How do you grip a surface where basic side chains, polar loops and small hydrophobic patches sit side by side? Any charged or polar group buried there needs a partner to make up for the water it loses. That is the problem this site on aspartate 1-decarboxylase poses for a nanobody. All structures and binding effects here are computed estimates that experiments would have to confirm.

Target sequence: MNISLLRTKIHRATVTGADLNYEGSVSICPDLIKASGLLMNERVDIYNCNNGARFSTYVIKGKKGEICLNGAAARHVQKGDLVIICSYCGLSMDEAKKHEPTVVFVNAKNKVTEKRKEDRKNNK

Starting nanobody: QVKLEESGGGSVQAGGSLRLSCAASGHIYKIHEMGWFRQVPGKEREGVARIFLADGSAWYADSVRDRFTISQDNAKNTVYLQMNSLKLEDTAIYYCTLDVDLGAISPEEFLVWGQGTQVTVSS

A model of the two together, with the target as the first chain:
Amino acid sequence: MNISLLRTKIHRATVTGADLNYEGSVSICPDLIKASGLLMNERVDIYNCNNGARFSTYVIKGKKGEICLNGAAARHVQKGDLVIICSYCGLSMDEAKKHEPTVVFVNAKNKVTEKRKEDRKNNK
Amino acid sequence: QVKLEESGGGSVQAGGSLRLSCAASGHIYKIHEMGWFRQVPGKEREGVARIFLADGSAWYADSVRDRFTISQDNAKNTVYLQMNSLKLEDTAIYYCTLDVDLGAISPEEFLVWGQGTQVTVSS
């Protein structure tokens, strides 16, 4: 039996653009792709902290500092909105007990400020 | 529980200034970001300014850039919004927000909102 767990997330990145005239996707800064471990074309869920919209799309490579929502996804955001970008993975129950999701924090310019792999060894 | 205490709202003539403050208290593991949103009745909330506590970087909406300044008191989990050269279009309810790490990882947004304070700019 497999369950779905958070694999990685980019926490509260700033939307830099919205392009209705491109295929549905999210263009993500290469440094954020590397830090998060997201793959090209990986499905992500996006939560808009400004308006509460929740939608899915897939990852493409963007420019440095870029978070751009393309196609239909562009209708859910405005430039300057904060978004949480998540991917999920299917794990067995045994794998799930040992799983540590990746969390990436950014500054106002979408530069990585902290990368955390949740380590619960000393949580009490 | 985390608690936000807002102050500084009110009425001012166009061209005037106001300073909003927002203090966070309670069980706080780590604060990542504090900021301000505003809402004109009948419209969606919009971000005004944010400060990222890791490096002090700030974001401003284009409509308030160079007129508003967000700052923090390093010791007190408090942020201020200095609003200068106020315009009629700055009239709104201003909400303080806090992005706090409670020691758990969640795929959902976890953002604390203040109750809001009215800012009214008159000619």
């Amino acid at each position: 039996m497999n369950i779905s767990l958070l694999r990685t997330k980019i926490h509260r990145a700033t939307v830099t653009g919205a392009d209705l005239n491109y295929e549905g996707s999210v263009s993500i800064c290469p440094d954020l792709i590397k830090a998060s471990g997201l793959l090209m074309n990986e499905r992500v869920d996006i939560y808009n902290c400004n308006n509460g919209a929740r939608f899915s799309t897939y990852v493409i490579k963007g420019k440095k500092g870029e978070i751009c929502l393309n196609g239909a996804a562009a209708r859910h955001v405005q430039k300057g909105d904060l978004v949480i970008i998540c991917s999920y993975c299917g794990l067995s129950m045994d794998e799930a007990k040992k799983h540590e999701p990746t969390v990436v924090f950014v500054n106002a310019k979408n530069k990585v400020t902290e990368k955390r792999k949740e380590d619960r060894k000393n949580n009490k | 529980q985390v608690k936000l205490e807002e102050s500084g709202g009110g009425s001012v003539q166009a061209g005037g200034s106001l300073r909003l403050s927002c203090a966070a208290s309670g069980h706080i593991y780590k604060i990542h970001e504090m900021g301000w949103f505003r809402q004109v009745p009948g419209k969606e909330r919009e971000g005004v300014a944010r400060i990222f506590l890791a490096d002090g970087s700030a974001w401003y909406a284009d409509s308030v850039r160079d007129r508003f300044t967000i700052s923090q008191d390093n010791a007190k989990n408090t942020v201020y919004l200095q609003m200068n050269s106020l315009k009629l279009e700055d009239t709104a309810i201003y909400y303080c927000t806090l992005d706090v790490d409670l020691g758990a990882i969640s795929p959902e947004e976890f953002l604390v909102w203040g109750q809001g304070t009215q800012v009214t700019v008159s000619s």

Numbering runs sequentially along each chain, without an antibody scheme. Each mutant is built on and compared with the current lead, the best design so far.

The first mutant changes CDR1 Glu33, which forms a salt bridge with target Arg12, to Asp. Predicted affinity rises, and this becomes the current lead. The bridge survives, and binder His32 gains contact with target His11. The shorter acid may draw CDR1 closer, although binder Arg50 now sits near the like-charged target Arg12.

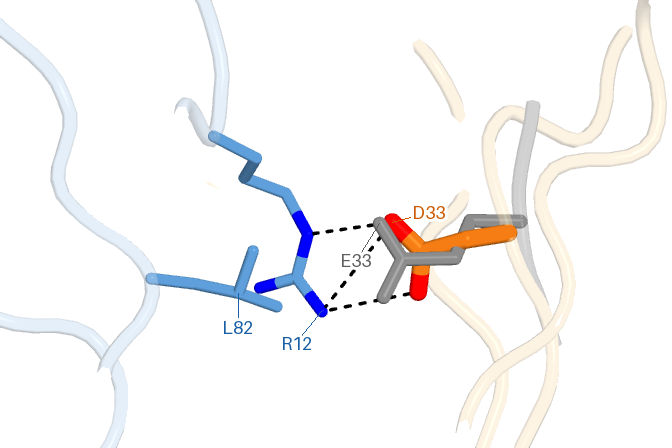
Glu33 to Asp beside target Arg12 and Leu82, with the old side chain gray, the new one orange and target residues blue. Each close-up shows one of several predicted models, with close polar atoms joined by dashes; a bond that most other predictions lack is treated as absent in the text.

CDR3 Gly103 grazes target Lys9, Val103 and Arg116. Gly103 to Arg has essentially no effect on predicted binding, so the lead stays. The arginine only brushes target Glu118, Asn122 and Asn123, probably remaining too exposed to contribute.

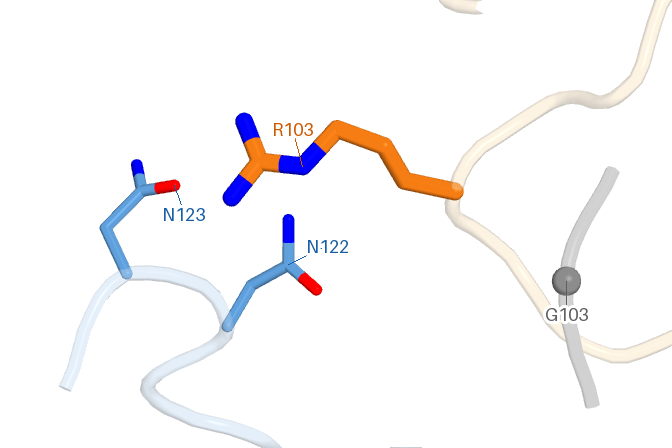
Gly103 to Arg near target Asn122 and Asn123, with the old binder laid onto the new pose.

Next comes Pro107 to Met, replacing a CDR3 ring that rests on target Tyr47. The calculations indicate that this disfavors complex formation, and it is dropped. Methionine reaches target Leu6 and Cys86 instead, which perhaps fails to repay the loss of proline's rigidity.

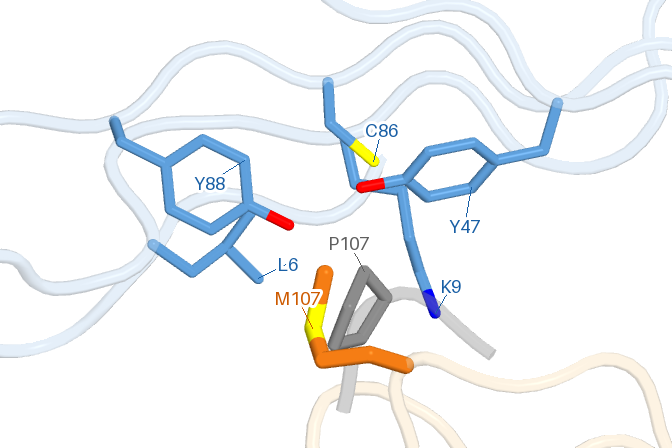
Pro107 to Met among target Leu6, Lys9, Tyr47, Cys86 and Tyr88.

CDR3 Asp99 hydrogen-bonds to target His11 and makes a salt bridge with target Arg12. For Asp99 to Gly, the predicted outcome is a gain of affinity, giving a new lead. Glycine hardly touches the target, but the backbone of binder Val100 now bonds to target His11, and binder His32 trades target Phe105 for Arg12. Removing the side chain seems to let its neighbors settle in.

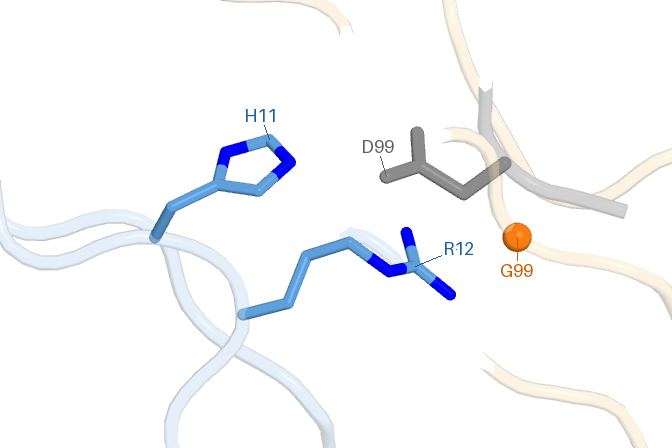
Asp99 to Gly beside target His11 and Arg12.

CDR3 Glu109 has no steady target contact in this lead. When introduced here, Glu109 to Asp greatly impairs modelled binding and is rejected. Aspartate finds no partner either, yet the pose shifts, and binder Phe52 and Ala54 lose target Leu82 and Thr113, respectively. The local contacts don't explain why.

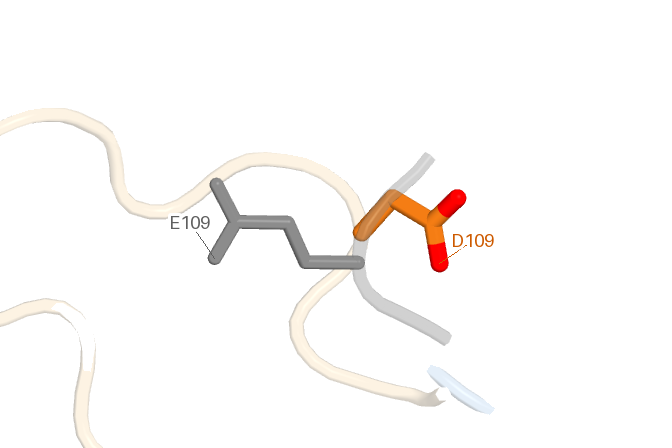
Glu109 to Asp, with no target residue close enough to be drawn.

CDR3 Leu111 lies against target Arg12. For the Leu111 to Arg mutant, predicted affinity falls, so leucine stays. The arginine merely skims target Cys49 and Leu82, and the binder shifts, gaining some polar contacts but loosening CDR2 from target Asn107 and Thr113. Repulsion from target Arg12 is a plausible cause.

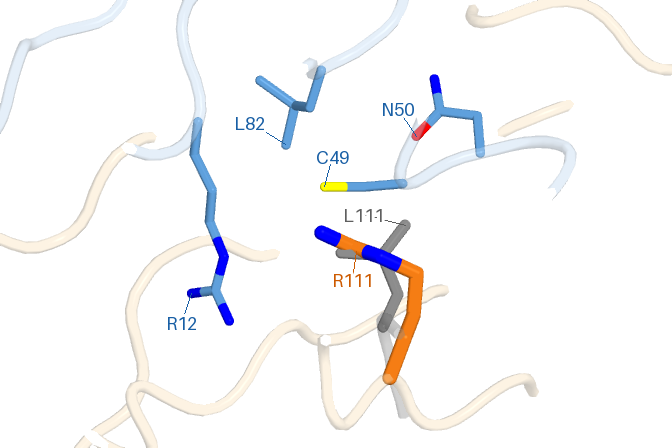
Leu111 to Arg near target Arg12, Cys49, Asn50 and Leu82.

In CDR2, Ala54 sits against target Thr113. Ala54 to Tyr sharply weakens predicted binding and is discarded. Tyrosine touches the same threonine and gains nothing else. There may be too little room for a ring, though the contacts alone don't show that.

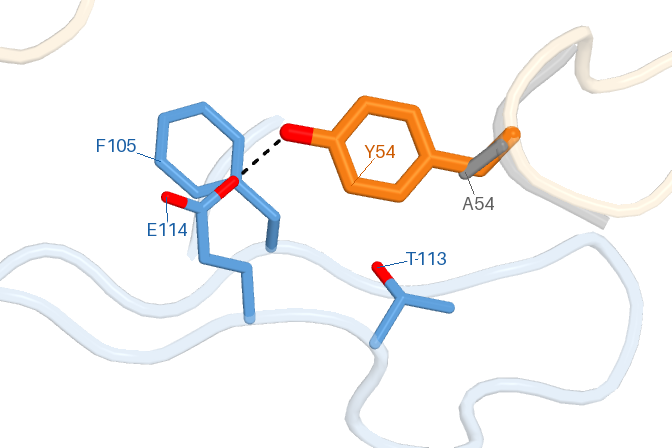
Ala54 to Tyr near target Phe105, Thr113 and Glu114.

The next mutant pairs two CDR3 edits, Phe110 to Tyr and Leu111 to Asn. The phenylalanine lies on target Cys49 and Gly52, the leucine on target Arg12. By calculation, the pair favors complex formation, and both edits enter the lead. Tyr110 makes only glancing contact, while Asn111 hydrogen-bonds to target Arg12, Asn50 and the Cys49 backbone. A small amide, able to donate and accept, looks well matched to this polar loop, but neither edit is tested alone, so the credit belongs to the pair.

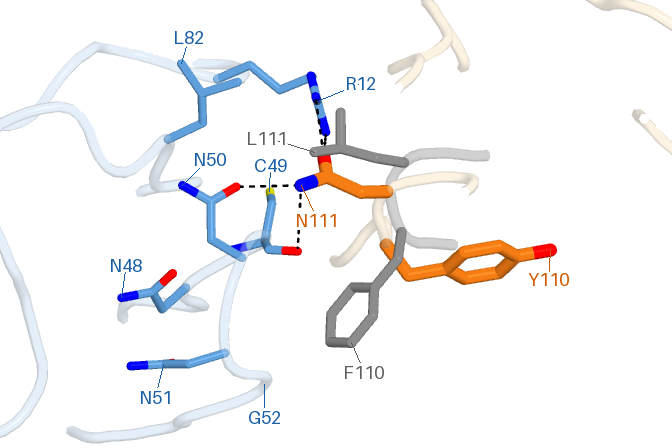
Phe110 to Tyr and Leu111 to Asn beside target Arg12, Leu82 and the stretch from Asn48 to Gly52.

CDR2 Ser57 touches target Asn107 and hydrogen-bonds to the backbone of target Ala108. For Ser57 to Ala, the prediction is a large loss of affinity, and serine is kept. Alanine retains just a faint contact with Ala108. Since the edit removes only a hydroxyl, that hydrogen bond probably anchors CDR2.

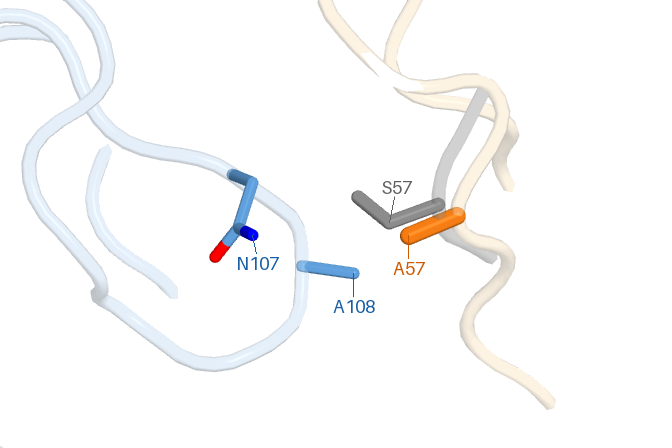
Ser57 to Ala beside target Asn107 and Ala108.

CDR1 His32 nestles against target His11 and Arg12 and bonds to the backbone of target Val106. In this binder, His32 to Trp impairs predicted binding, leaving the lead unchanged. Tryptophan contacts target His11 and Phe105 but loses the hydrogen bond, and binder Ala54 and Asn111 lose packing too. The larger ring likely disturbs a close polar fit.

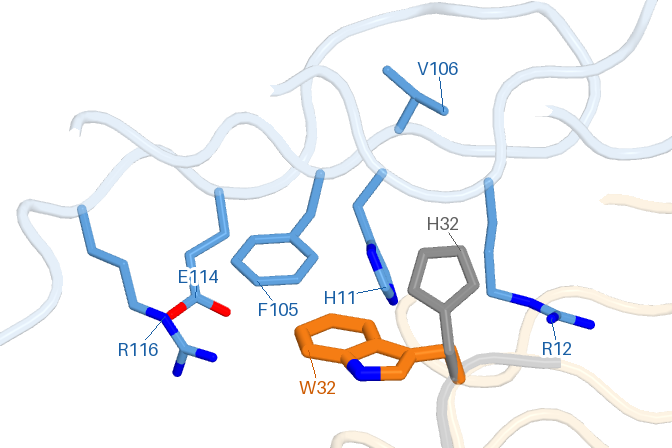
His32 to Trp among target His11, Arg12, Phe105, Val106, Glu114 and Arg116.

Another mutant combines Gly99 to Thr with Asp101 to Gly in CDR3. Gly99 skims target Arg12, while Asp101 lies on target Phe105 and pairs with target Arg116, close to the like-charged Glu114. Predicted affinity falls steeply, and neither edit is kept. No reliable pose emerges, so there are no new contacts to read. Crowding at 99, a floppier loop at 101, or both could be responsible.

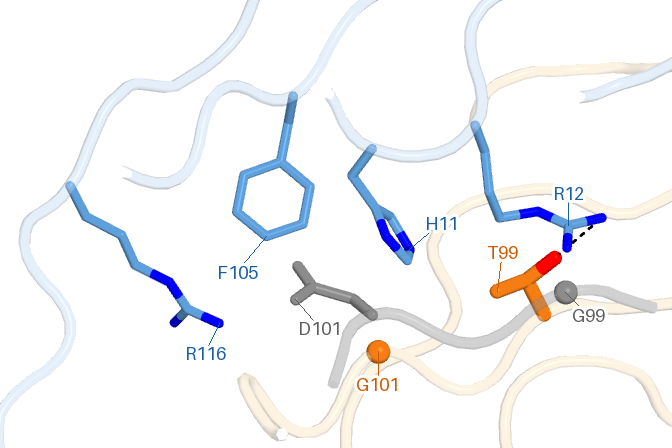
Gly99 to Thr and Asp101 to Gly near target His11, Arg12, Phe105 and Arg116.

Binder Asn111 holds its hydrogen bonds to target Arg12, Cys49 and Asn50. Asn111 to Trp greatly weakens predicted binding and is set aside. The binder's placement becomes uncertain here too. Presumably an indole is too bulky and cannot reproduce the amide's bonds.

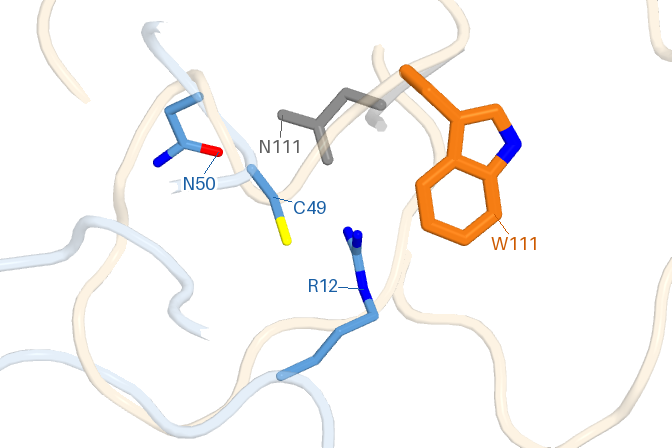
Asn111 to Trp near target Arg12, Cys49 and Asn50, with the mutant laid onto the earlier design's pose.

In the current lead, binder Glu109 touches and hydrogen-bonds to target His11. The calculations find Glu109 to Gln roughly neutral toward complex formation, so glutamate remains. Glutamine still leans on His11, and its backbone bonds to target Arg12. Given the aspartate result on an earlier lead, length may matter more here than charge.

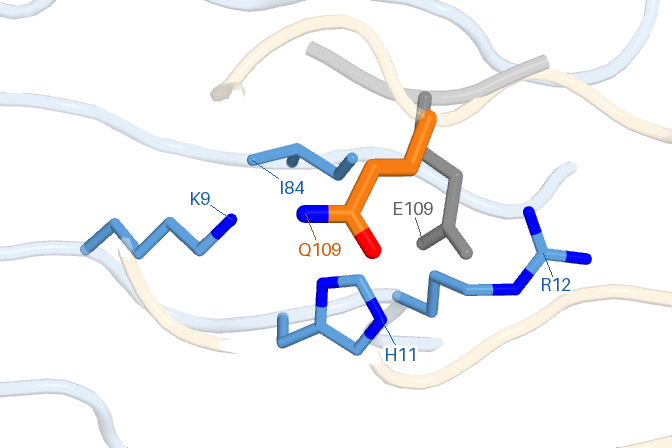
Glu109 to Gln among target Lys9, His11, Arg12 and Ile84.

Now take Asp101 to Leu with Leu102 to Asn. Binder Asp101 contacts target Phe105 and Arg116, and its neighbor Leu102 grazes target His11. The predicted outcome is no real change in affinity, and the lead stands. Leu101 keeps the Phe105 contact and adds a backbone bond to His11, while Asn102 brushes target Asn123. Losing the salt bridge may be offset by that bond and by removing an acid from beside target Glu114.

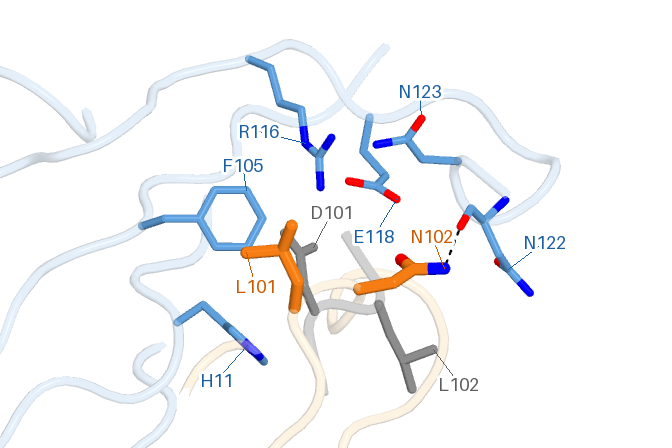
Asp101 to Leu and Leu102 to Asn near target His11, Phe105, Arg116, Glu118, Asn122 and Asn123.

Binder Gly99 has only its light contact with target Arg12. Introducing Gly99 to Leu severely impairs modelled binding, so glycine stays. Leucine makes no better contact, the pose moves, and binder His32 and Ala54 come away from target His11 and Thr113. The side chain probably has nowhere to fit.

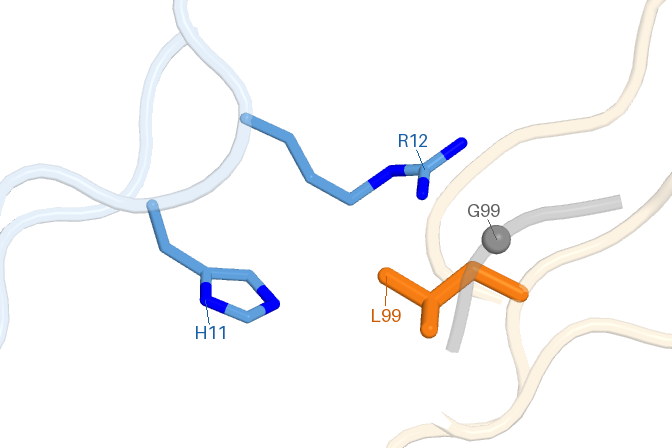
Gly99 to Leu beside target His11 and Arg12.

Gly99 to Asp returns the starting residue to that same spot by target Arg12. Predicted affinity falls sharply, and the edit is rejected. The salt bridge to Arg12 and hydrogen bond to target His11 reappear, but binder Val100 loses its backbone bond, and binder Phe52 and Trp59 lose target Leu82 and Thr14. An attractive ion pair apparently can cost more in surrounding fit than it earns.

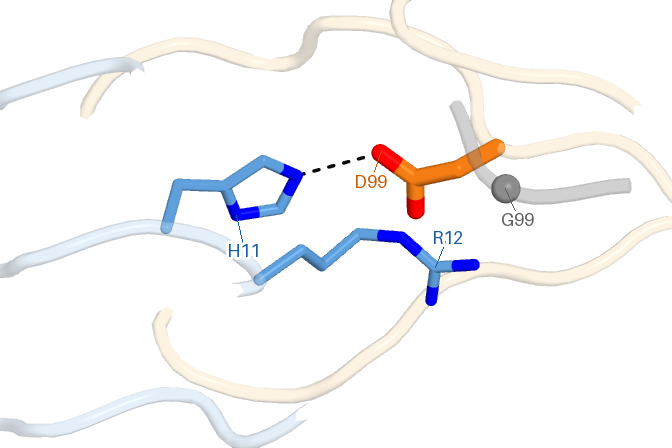
Gly99 to Asp beside target His11 and Arg12.

The best design overall carries Glu33 to Asp, Asp99 to Gly, Phe110 to Tyr and Leu111 to Asn. It is predicted to bind far better than the start, with a confidently modelled interface.

Final nanobody: QVKLEESGGGSVQAGGSLRLSCAASGHIYKIHDMGWFRQVPGKEREGVARIFLADGSAWYADSVRDRFTISQDNAKNTVYLQMNSLKLEDTAIYYCTLGVDLGAISPEEYNVWGQGTQVTVSS

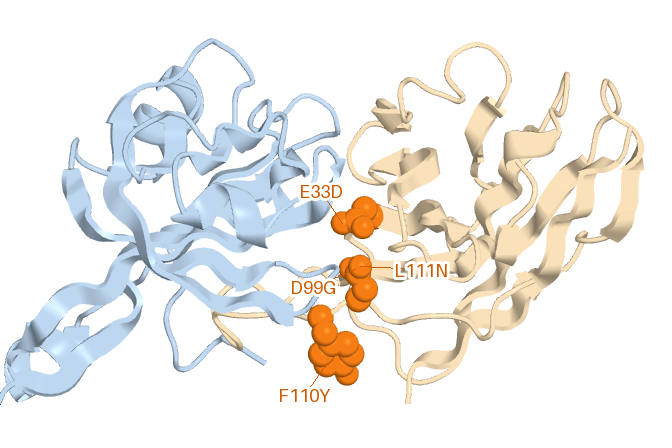
The final complex, with the target pale blue, the binder pale orange and side chains that differ from the start as orange spheres.

So what does this target want? Around its His11 and Arg12, the predictions favor a compact, polar fit from the binder: a short acid at 33, histidine at 32 and glycine at 99, with the Val100 backbone bonding to the target. For the target's Cys49 and Asn50 loop, they favor a small amide at binder position 111, tested together with Tyr110. CDR2 does best with a hydroxyl at 57 and a small residue at 54, while binder Phe52 and Trp59 supply aromatic packing. In CDR3, keep Pro107 and the length of Glu or Gln at 109; positions 101 to 103 tolerate some change.

The predictions argue against large rings at binder positions 32, 54 and 111, arginine at 111, aspartate at 109, and any of the side chains tried at 99, even one that makes a salt bridge.